# Mutating a minibinder against an SCP2 domain-containing protein

The target is an SCP2 domain-containing protein from Nitrospirota.

Target sequence: MSDPTVSAWPQLRMALMRAFPQLYELEPGGALAMDLGSDGWLLEVKPEGTVLCQYGIAMDDVMALMSDGTPEDLGTDEVAKQAKYFIQPAVGKYRALLLQSGFAEETEMNEEFVAATFARPVDVTNPSKVQDLMRWCLRQIGGAA

Starting binder sequence: GPSPEEKYNYKVALKFAKAAAKAIKEGASSSSKNMAYFNLLKYGRKLSEVSPPDSPNLLEIQKLIKEVEELWRS

A model of the two together, with the target as the first chain:
Amino acid sequence: MSDPTVSAWPQLRMALMRAFPQLYELEPGGALAMDLGSDGWLLEVKPEGTVLCQYGIAMDDVMALMSDGTPEDLGTDEVAKQAKYFIQPAVGKYRALLLQSGFAEETEMNEEFVAATFARPVDVTNPSKVQDLMRWCLRQIGGAA
Amino acid sequence: GPSPEEKYNYKVALKFAKAAAKAIKEGASSSSKNMAYFNLLKYGRKLSEVSPPDSPNLLEIQKLIKEVEELWRS
Repeated sequence: MSDPTVSAWPQLRMALMRAFPQLYELEPGGALAMDLGSDGWLLEVKPEGTVLCQYGIAMDDVMALMSDGTPEDLGTDEVAKQAKYFIQPAVGKYRALLLQSGFAEETEMNEEFVAATFARPVDVTNPSKVQDLMRWCLRQIGGAA
Repeated sequence: GPSPEEKYNYKVALKFAKAAAKAIKEGASSSSKNMAYFNLLKYGRKLSEVSPPDSPNLLEIQKLIKEVEELWRS
């Protein structure tokens, strides 16, 4: 049996791009993304049936906020702790709401940024439910009124 | 010369331009490409807000944004 999610993705993509003009393709036929417009929150819809809401800040901003000393005076473990700390005010604003709505939280960090990613499965064969979730994210995080 | 804010935002935007181009060329995950691109746009906007319209730093970043977008679509 062919996987219906594989054949449904092109139709979902078309429906989403018509419903959400801000969406763009990251690569042809691949995931769709848009800026939620709330100071660094973004949304991504993946072909495998995942919706992500992600918030991050640049590591350069983390280093600037660590005003007590130079970054070289702090070990890499302390920088990591501070990076995760500095995203919490923005993330904490929506964490409970996102978790209650079925998203799972993960924190990632690299040389460029620290981010919290909230991901949940969606049924790519049900475009209206995916659209409803995305409208909900825009209302709750993006502040679309 | 450029203000401290212009220098900072230029430095960070340039870093993300390089990160985005690298992520696209290496076929990194969509999330990695997406985060690098959005931060490039964020710091490009911050740079624009503190720079004269003819600033060489701003013009360079605007050109790099277009190059990343062209690379992404190719």

All structures and binding effects described here are computed predictions, not measurements.

## Phe38Arg

In the binder's second helix, Phe38 rests against the target's Tyr24, Met34, Asp35 and Leu42. What happens when it becomes arginine?

The mutant is predicted to bind more weakly than the starting design, which remains the baseline. Arg38 only grazes target Gln54, and binder Ser30 loses its hydrogen bond to target Glu44. A charged side chain probably suits this largely nonpolar patch less well than an aromatic ring.

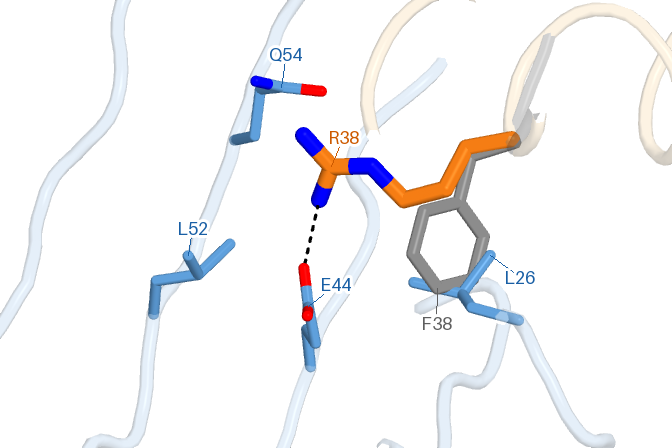
Phe38Arg, with the old binder overlaid on the new pose, shows the old side chain in gray, the new in orange, and target Leu26, Glu44, Leu52 and Gln54 in blue. Here and below, any dashes link polar atoms that lie close in one sampled model; the discussion ignores those that don't recur across predictions.

## Tyr8Arg

Tyr8, in the binder's first helix, lies against target Asp60 and hydrogen-bonds to the Asp61 side chain and the backbone of both aspartates. How does arginine compare?

It is predicted to diminish binding, so tyrosine stays. Arg8 forms a salt bridge with Asp61, but the backbone hydrogen bonds disappear, as does binder Lys11's salt bridge to Asp60. Matching the target's charge apparently cannot replace the tyrosine's network.

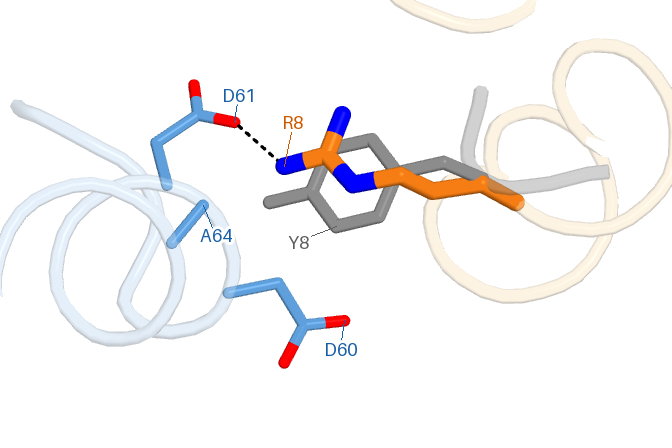
Tyr8Arg is shown beside target Asp60, Asp61 and Ala64.

## Ala19Tyr

What does a tyrosine do in place of the binder's small Ala19, which touches target Glu112 from the first helix?

Predicted binding is about the same, and the baseline keeps alanine. Tyr19 hydrogen-bonds to target Asn110 and contacts Glu112 and Phe113. There seems to be room for a ring, though the added contacts bring no clear gain.

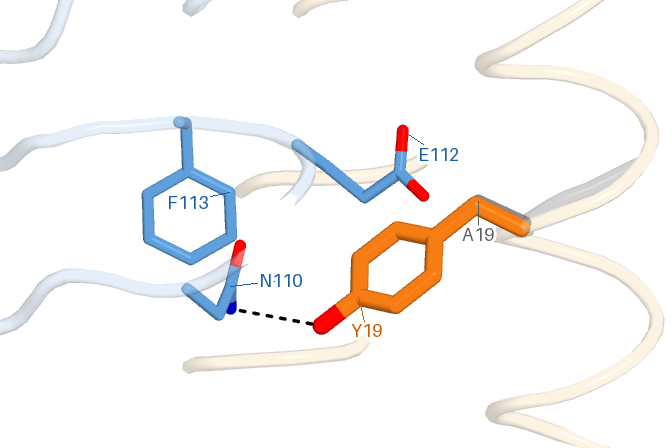
Ala19Tyr appears with target Asn110, Glu112 and Phe113.

## Tyr43Phe

The binder's Tyr43, in the second helix, sits against target Ala58 and hydrogen-bonds to Asp61. What follows when phenylalanine removes its hydroxyl?

This mutant is predicted to bind far more weakly and is set aside. It cannot be placed reliably on the target, so its contacts are unknown. Since only the hydroxyl differs, the bond to Asp61 is probably an important anchor.

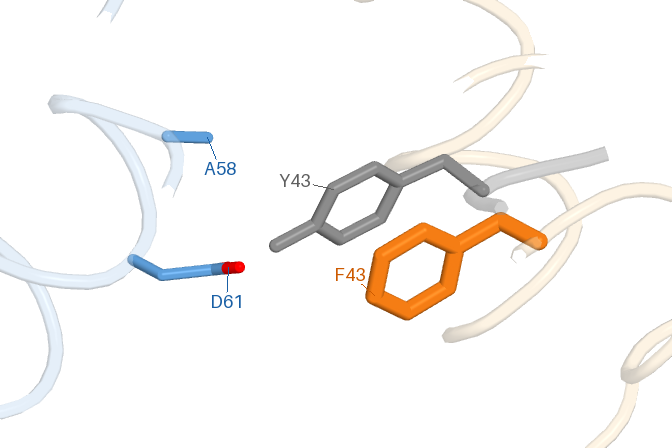
Tyr43Phe is drawn with target Ala58 and Asp61.

## Met35His

Met35 extends from the binder's second helix onto Gln54, Gly56 and Phe113 in the target's strands. How does histidine fare there?

The mutation is predicted to diminish binding sharply, and methionine is retained. No dependable bound arrangement emerges. A shorter, more polar ring may be unable to follow this surface as flexible methionine does.

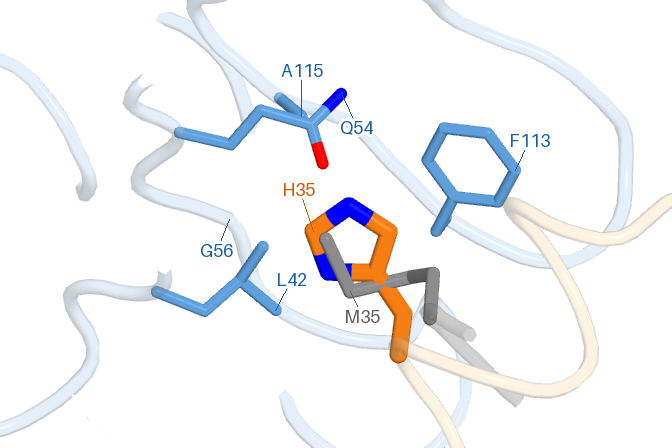
Met35His is shown among target Leu42, Gln54, Gly56, Phe113 and Ala115.

## Met35Tyr

And if binder Met35, lying on target Gln54, Gly56 and Phe113, becomes tyrosine?

The design is predicted to bind much more weakly, leaving the baseline unchanged. Its position on the target is again uncertain. With both rings disfavored, the site plausibly needs a slender, flexible, nonpolar side chain.

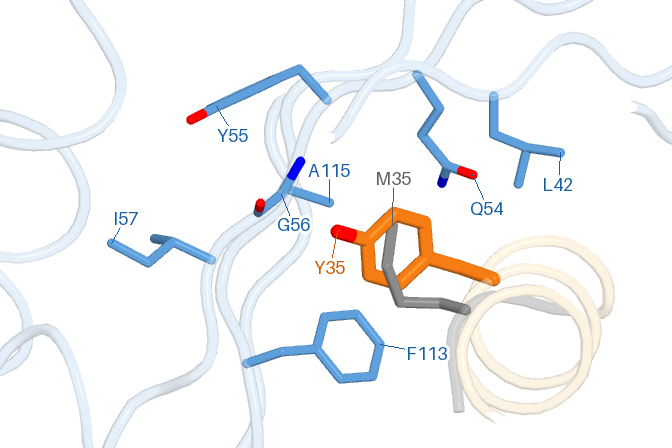
Met35Tyr appears among target Leu42, Gln54, Tyr55, Gly56, Ile57, Phe113 and Ala115.

## Asn39His

Asn39, in the binder's second helix, has no lasting contact with the target. What does histidine change?

The mutant is predicted to bind more tightly and becomes the baseline. His39 hydrogen-bonds to the backbone of target Gly56 and nestles against Gly56 and Ala58. Elsewhere, binder Lys15 gains contact with target Glu112, while binder Tyr37 leaves target Tyr24. Glycine has no side chain to cover its backbone, and histidine probably fills that opening better than the smaller asparagine.

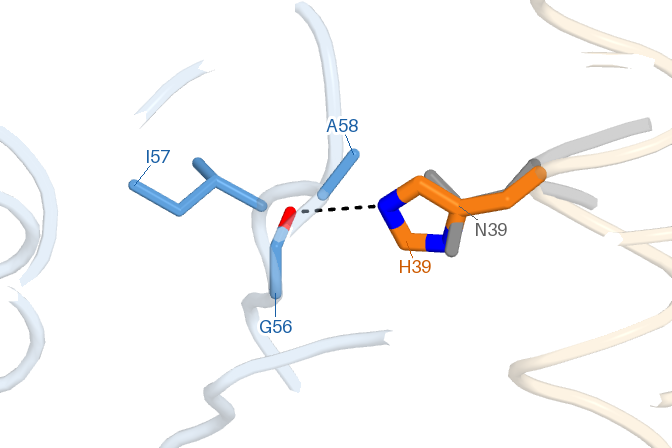
Asn39His is shown alongside target Gly56, Ile57 and Ala58.

## His39Met

What if methionine replaces the binder's new His39, which touches target Ala58 and bonds to the Gly56 backbone?

The swap is predicted to diminish binding, so His39 carries forward. Met39 contacts target Gly56, Ile57 and Ala58 without the hydrogen bond. Other contacts shift both ways: binder Asn34 gains a hydrogen bond to target Glu44, for example, while binder Lys15 and Ala19 lose target Glu112. Histidine may combine reach and polarity in a way neither methionine nor asparagine does.

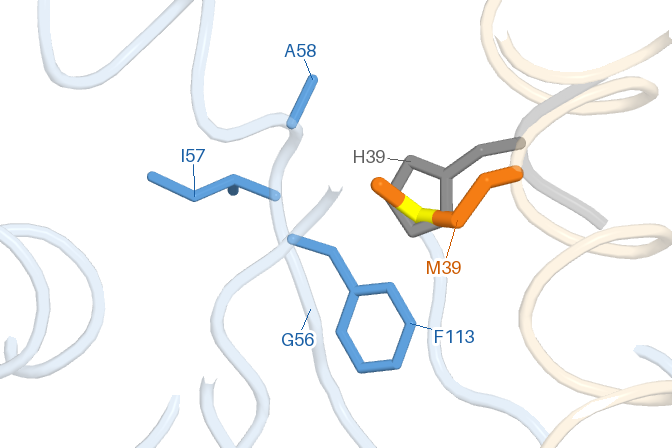
His39Met is drawn with target Gly56, Ile57, Ala58 and Phe113.

## Lys11Arg

Lys11, in the binder's first helix, forms a salt bridge with target Asp60. What is the effect of arginine?

Predicted binding is essentially unchanged, and Lys11 stays. Arg11 keeps the salt bridge, suggesting that either positive residue serves. Binder His39 loses its contact and hydrogen bond with target Gly56, so that bond alone may not explain histidine's advantage.

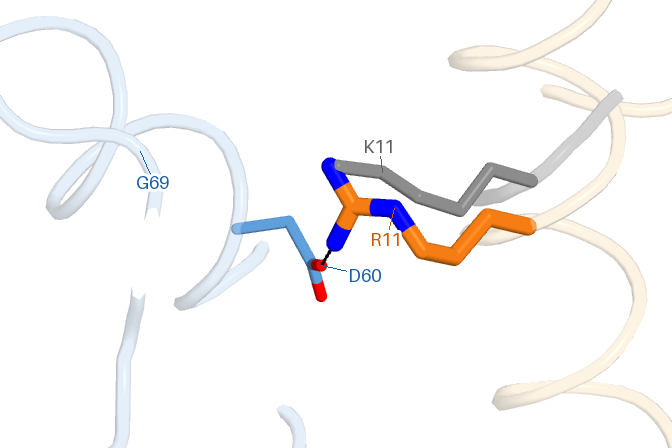
Lys11Arg appears with target Asp60 and Gly69.

## Val12Ile

The binder's neighboring Val12 also leans on target Asp60. How does the slightly larger isoleucine do?

This mutant is predicted to bind more weakly and is dropped. Ile12 still touches Asp60, but binder Lys15 loses target Glu112, and binder Met35 loses a contact with target Leu42. The extra carbon may nudge the helices out of their preferred seating.

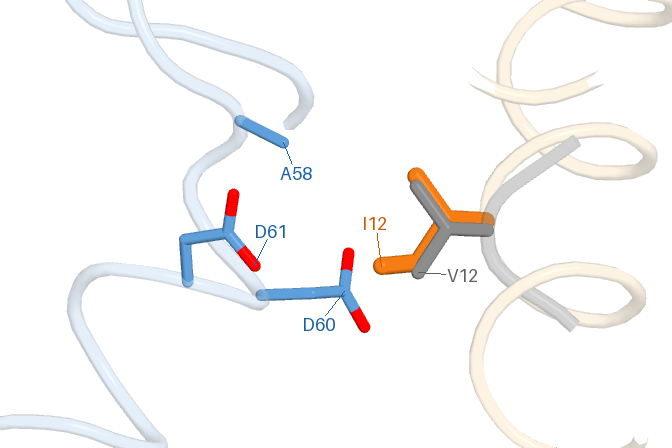
Val12Ile is shown near target Ala58, Asp60 and Asp61.

## Phe16Ala

From the binder's first helix, Phe16 meets target Ala58, Glu112 and Phe113. What comes of trimming it to alanine?

Removing the ring is predicted to diminish binding greatly, so Phe16 remains. Ala16 makes no persistent contact, and binder His39 shifts its hydrogen bond from the backbone of target Gly56 to that of Ala58. The small side chain likely leaves a gap in the interface.

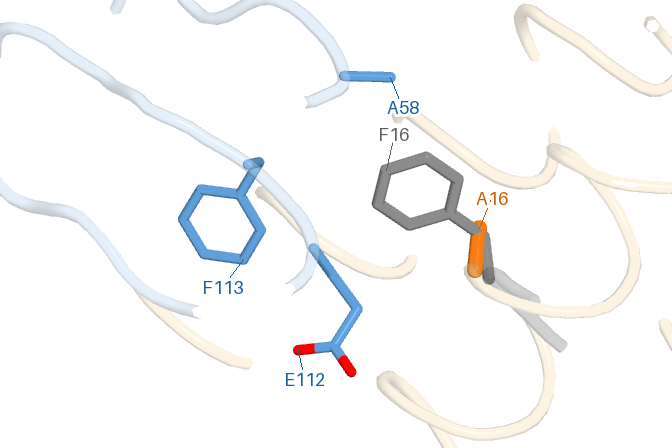
Phe16Ala is drawn with target Ala58, Glu112 and Phe113.

## Tyr8Arg with His39 present

Binder Tyr8 still hydrogen-bonds to target Asp60 and Asp61. How does arginine fare now that the baseline carries His39?

Here the mutant is predicted to bind far more weakly, and Tyr8 is kept. Arg8 merely brushes target Asp61 and Ala64, with no salt bridge. Both backgrounds suggest that tyrosine's shape and hydrogen bonds matter more here than positive charge.

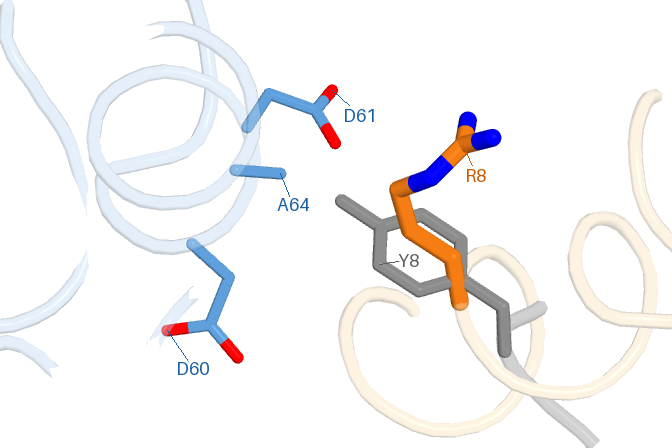
Tyr8Arg is pictured with target Asp60, Asp61 and Ala64.

## Ala36Leu

Ala36, in the binder's second helix, does not consistently reach the target. What happens with leucine?

The mutation is predicted to boost binding and joins His39 in the baseline. Leu36 settles against target Glu112 and Phe113, which binder Phe16 also touches. Its longer nonpolar side chain probably fills space that alanine leaves empty, extending an existing cluster.

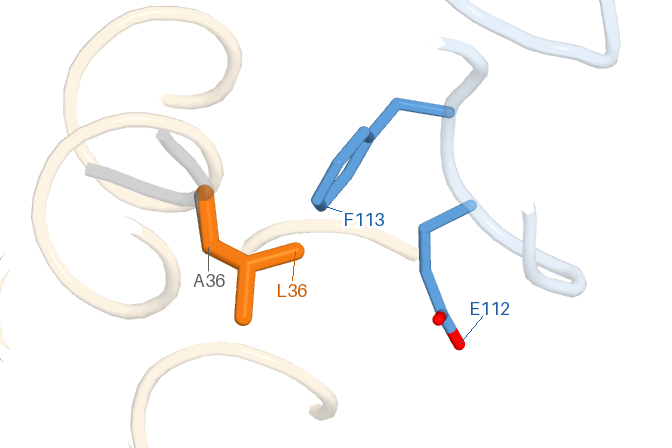
Ala36Leu appears beside target Glu112 and Phe113.

## Phe16Ile

What if binder Phe16, against target Ala58, Glu112 and Phe113, gives way to another hydrophobic residue, isoleucine?

The resulting design is predicted to bind much more weakly and is not adopted. Like alanine, Ile16 has no sustained target contact, and binder Lys15 again loses target Glu112. Hydrophobicity alone seems insufficient without the reach and flat face of the ring.

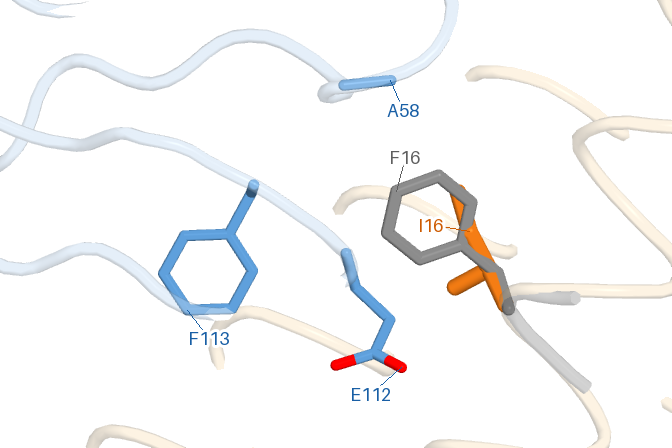
Phe16Ile is shown with target Ala58, Glu112 and Phe113.

## Lys15Ile

Lys15, in the binder's first helix, makes a salt bridge with target Asp60 and lies along Glu112. What does isoleucine do in its place?

It is predicted to diminish binding severely, so lysine stays. The modelled complex is too uncertain to reveal new contacts. A short, branched, uncharged side chain is presumably a poor partner for these acidic residues.

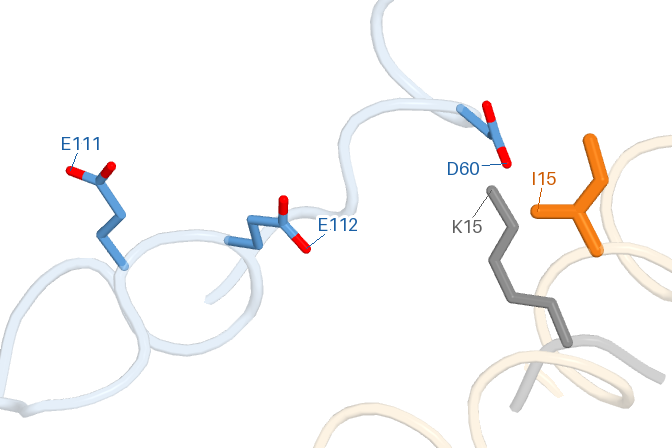
Lys15Ile is drawn near target Asp60, Glu111 and Glu112.

## Ser31His

Early in the binder's second helix, Ser31 only skims target Glu44, Lys46, Leu52 and Gln54 in the current baseline. How does histidine compare?

This mutant is predicted to bind more tightly and takes over as the baseline. His31 hydrogen-bonds through its own backbone to target Glu44 and Gln54, while its side chain bonds to Lys46 and rests on Lys46 and Leu52. Binder Met35 also gains contact with target Tyr55, and binder His39 with target Ala58. The ring probably helps seat this end of the helix on the strands.

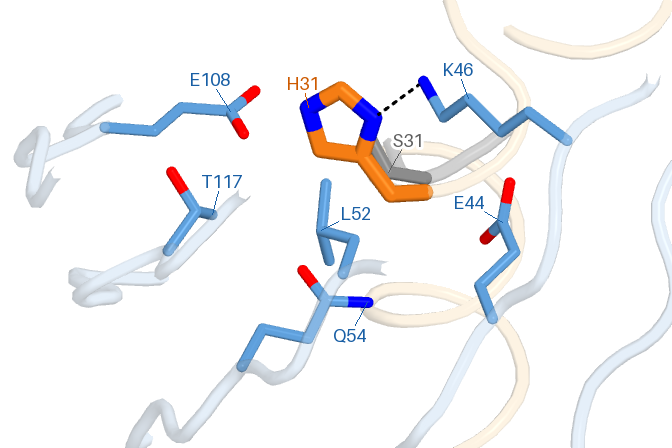
Ser31His appears among target Glu44, Lys46, Leu52, Gln54, Glu108 and Thr117.

## Arg73Tyr

Arg73, in the binder's third helix, makes only glancing contact with target Pro28. What does tyrosine bring?

The mutant is predicted to bind about as tightly as the baseline, which keeps arginine. Tyr73 hydrogen-bonds to the backbone of target Glu25 and lies along Leu26, Glu27 and Pro28, while binder Asn34 loses contact with target Tyr24. The gains and the loss may offset each other.

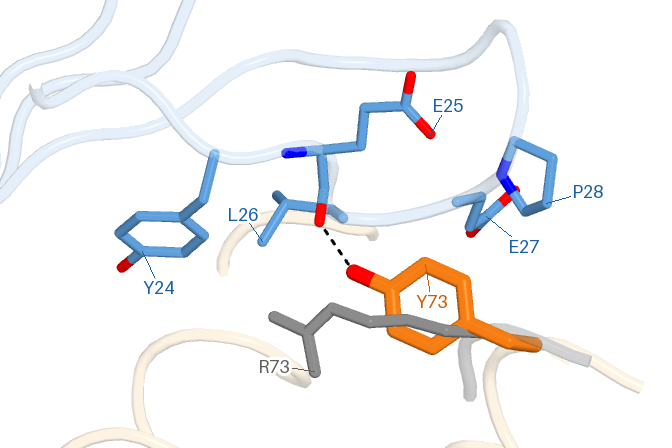
Arg73Tyr is shown with target Tyr24, Glu25, Leu26, Glu27 and Pro28.

## The final design

The best design carries Ser31His/Ala36Leu/Asn39His. It is predicted to bind far more tightly than the starting binder, with a confidently modelled interface.

Final binder sequence: GPSPEEKYNYKVALKFAKAAAKAIKEGASSHSKNMLYFHLLKYGRKLSEVSPPDSPNLLEIQKLIKEVEELWRS

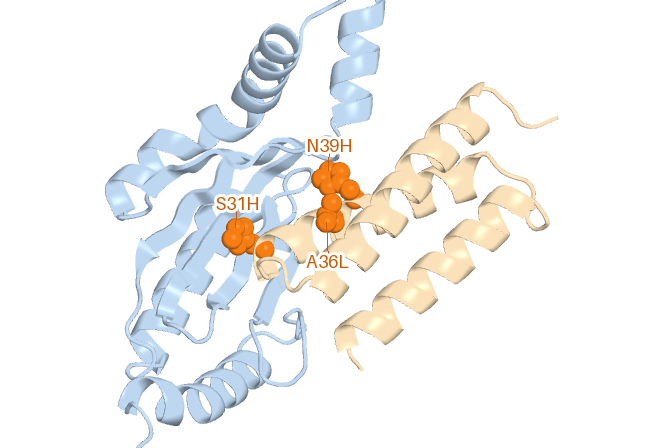
The whole final complex shows the target in pale blue, the binder in pale orange and the Ser31His/Ala36Leu/Asn39His side chains as orange spheres.

## What does this target want from a binder?

Around the target's acidic Asp60 and Asp61, the predictions favor hydrogen-bonding tyrosines at binder positions 8 and 43, lysine at 15, lysine or arginine at 11, and compact valine at 12. Over the target's strands and Glu112, they favor binder phenylalanine at 16, flexible methionine at 35 and leucine at 36, with phenylalanine at 38 covering target Leu42. Histidines at binder positions 31 and 39 supply both packing and hydrogen bonds.

Each predicted gain comes from enlarging a second-helix residue that has little or no target contact, whereas extra contacts from tyrosine at binder position 19 or 73 make little difference. In the binder, the predictions argue against arginine at 8 or 38, isoleucine at 12 or 15, a smaller residue at 16, histidine or tyrosine at 35, methionine at 39, and removing the hydroxyl at 43.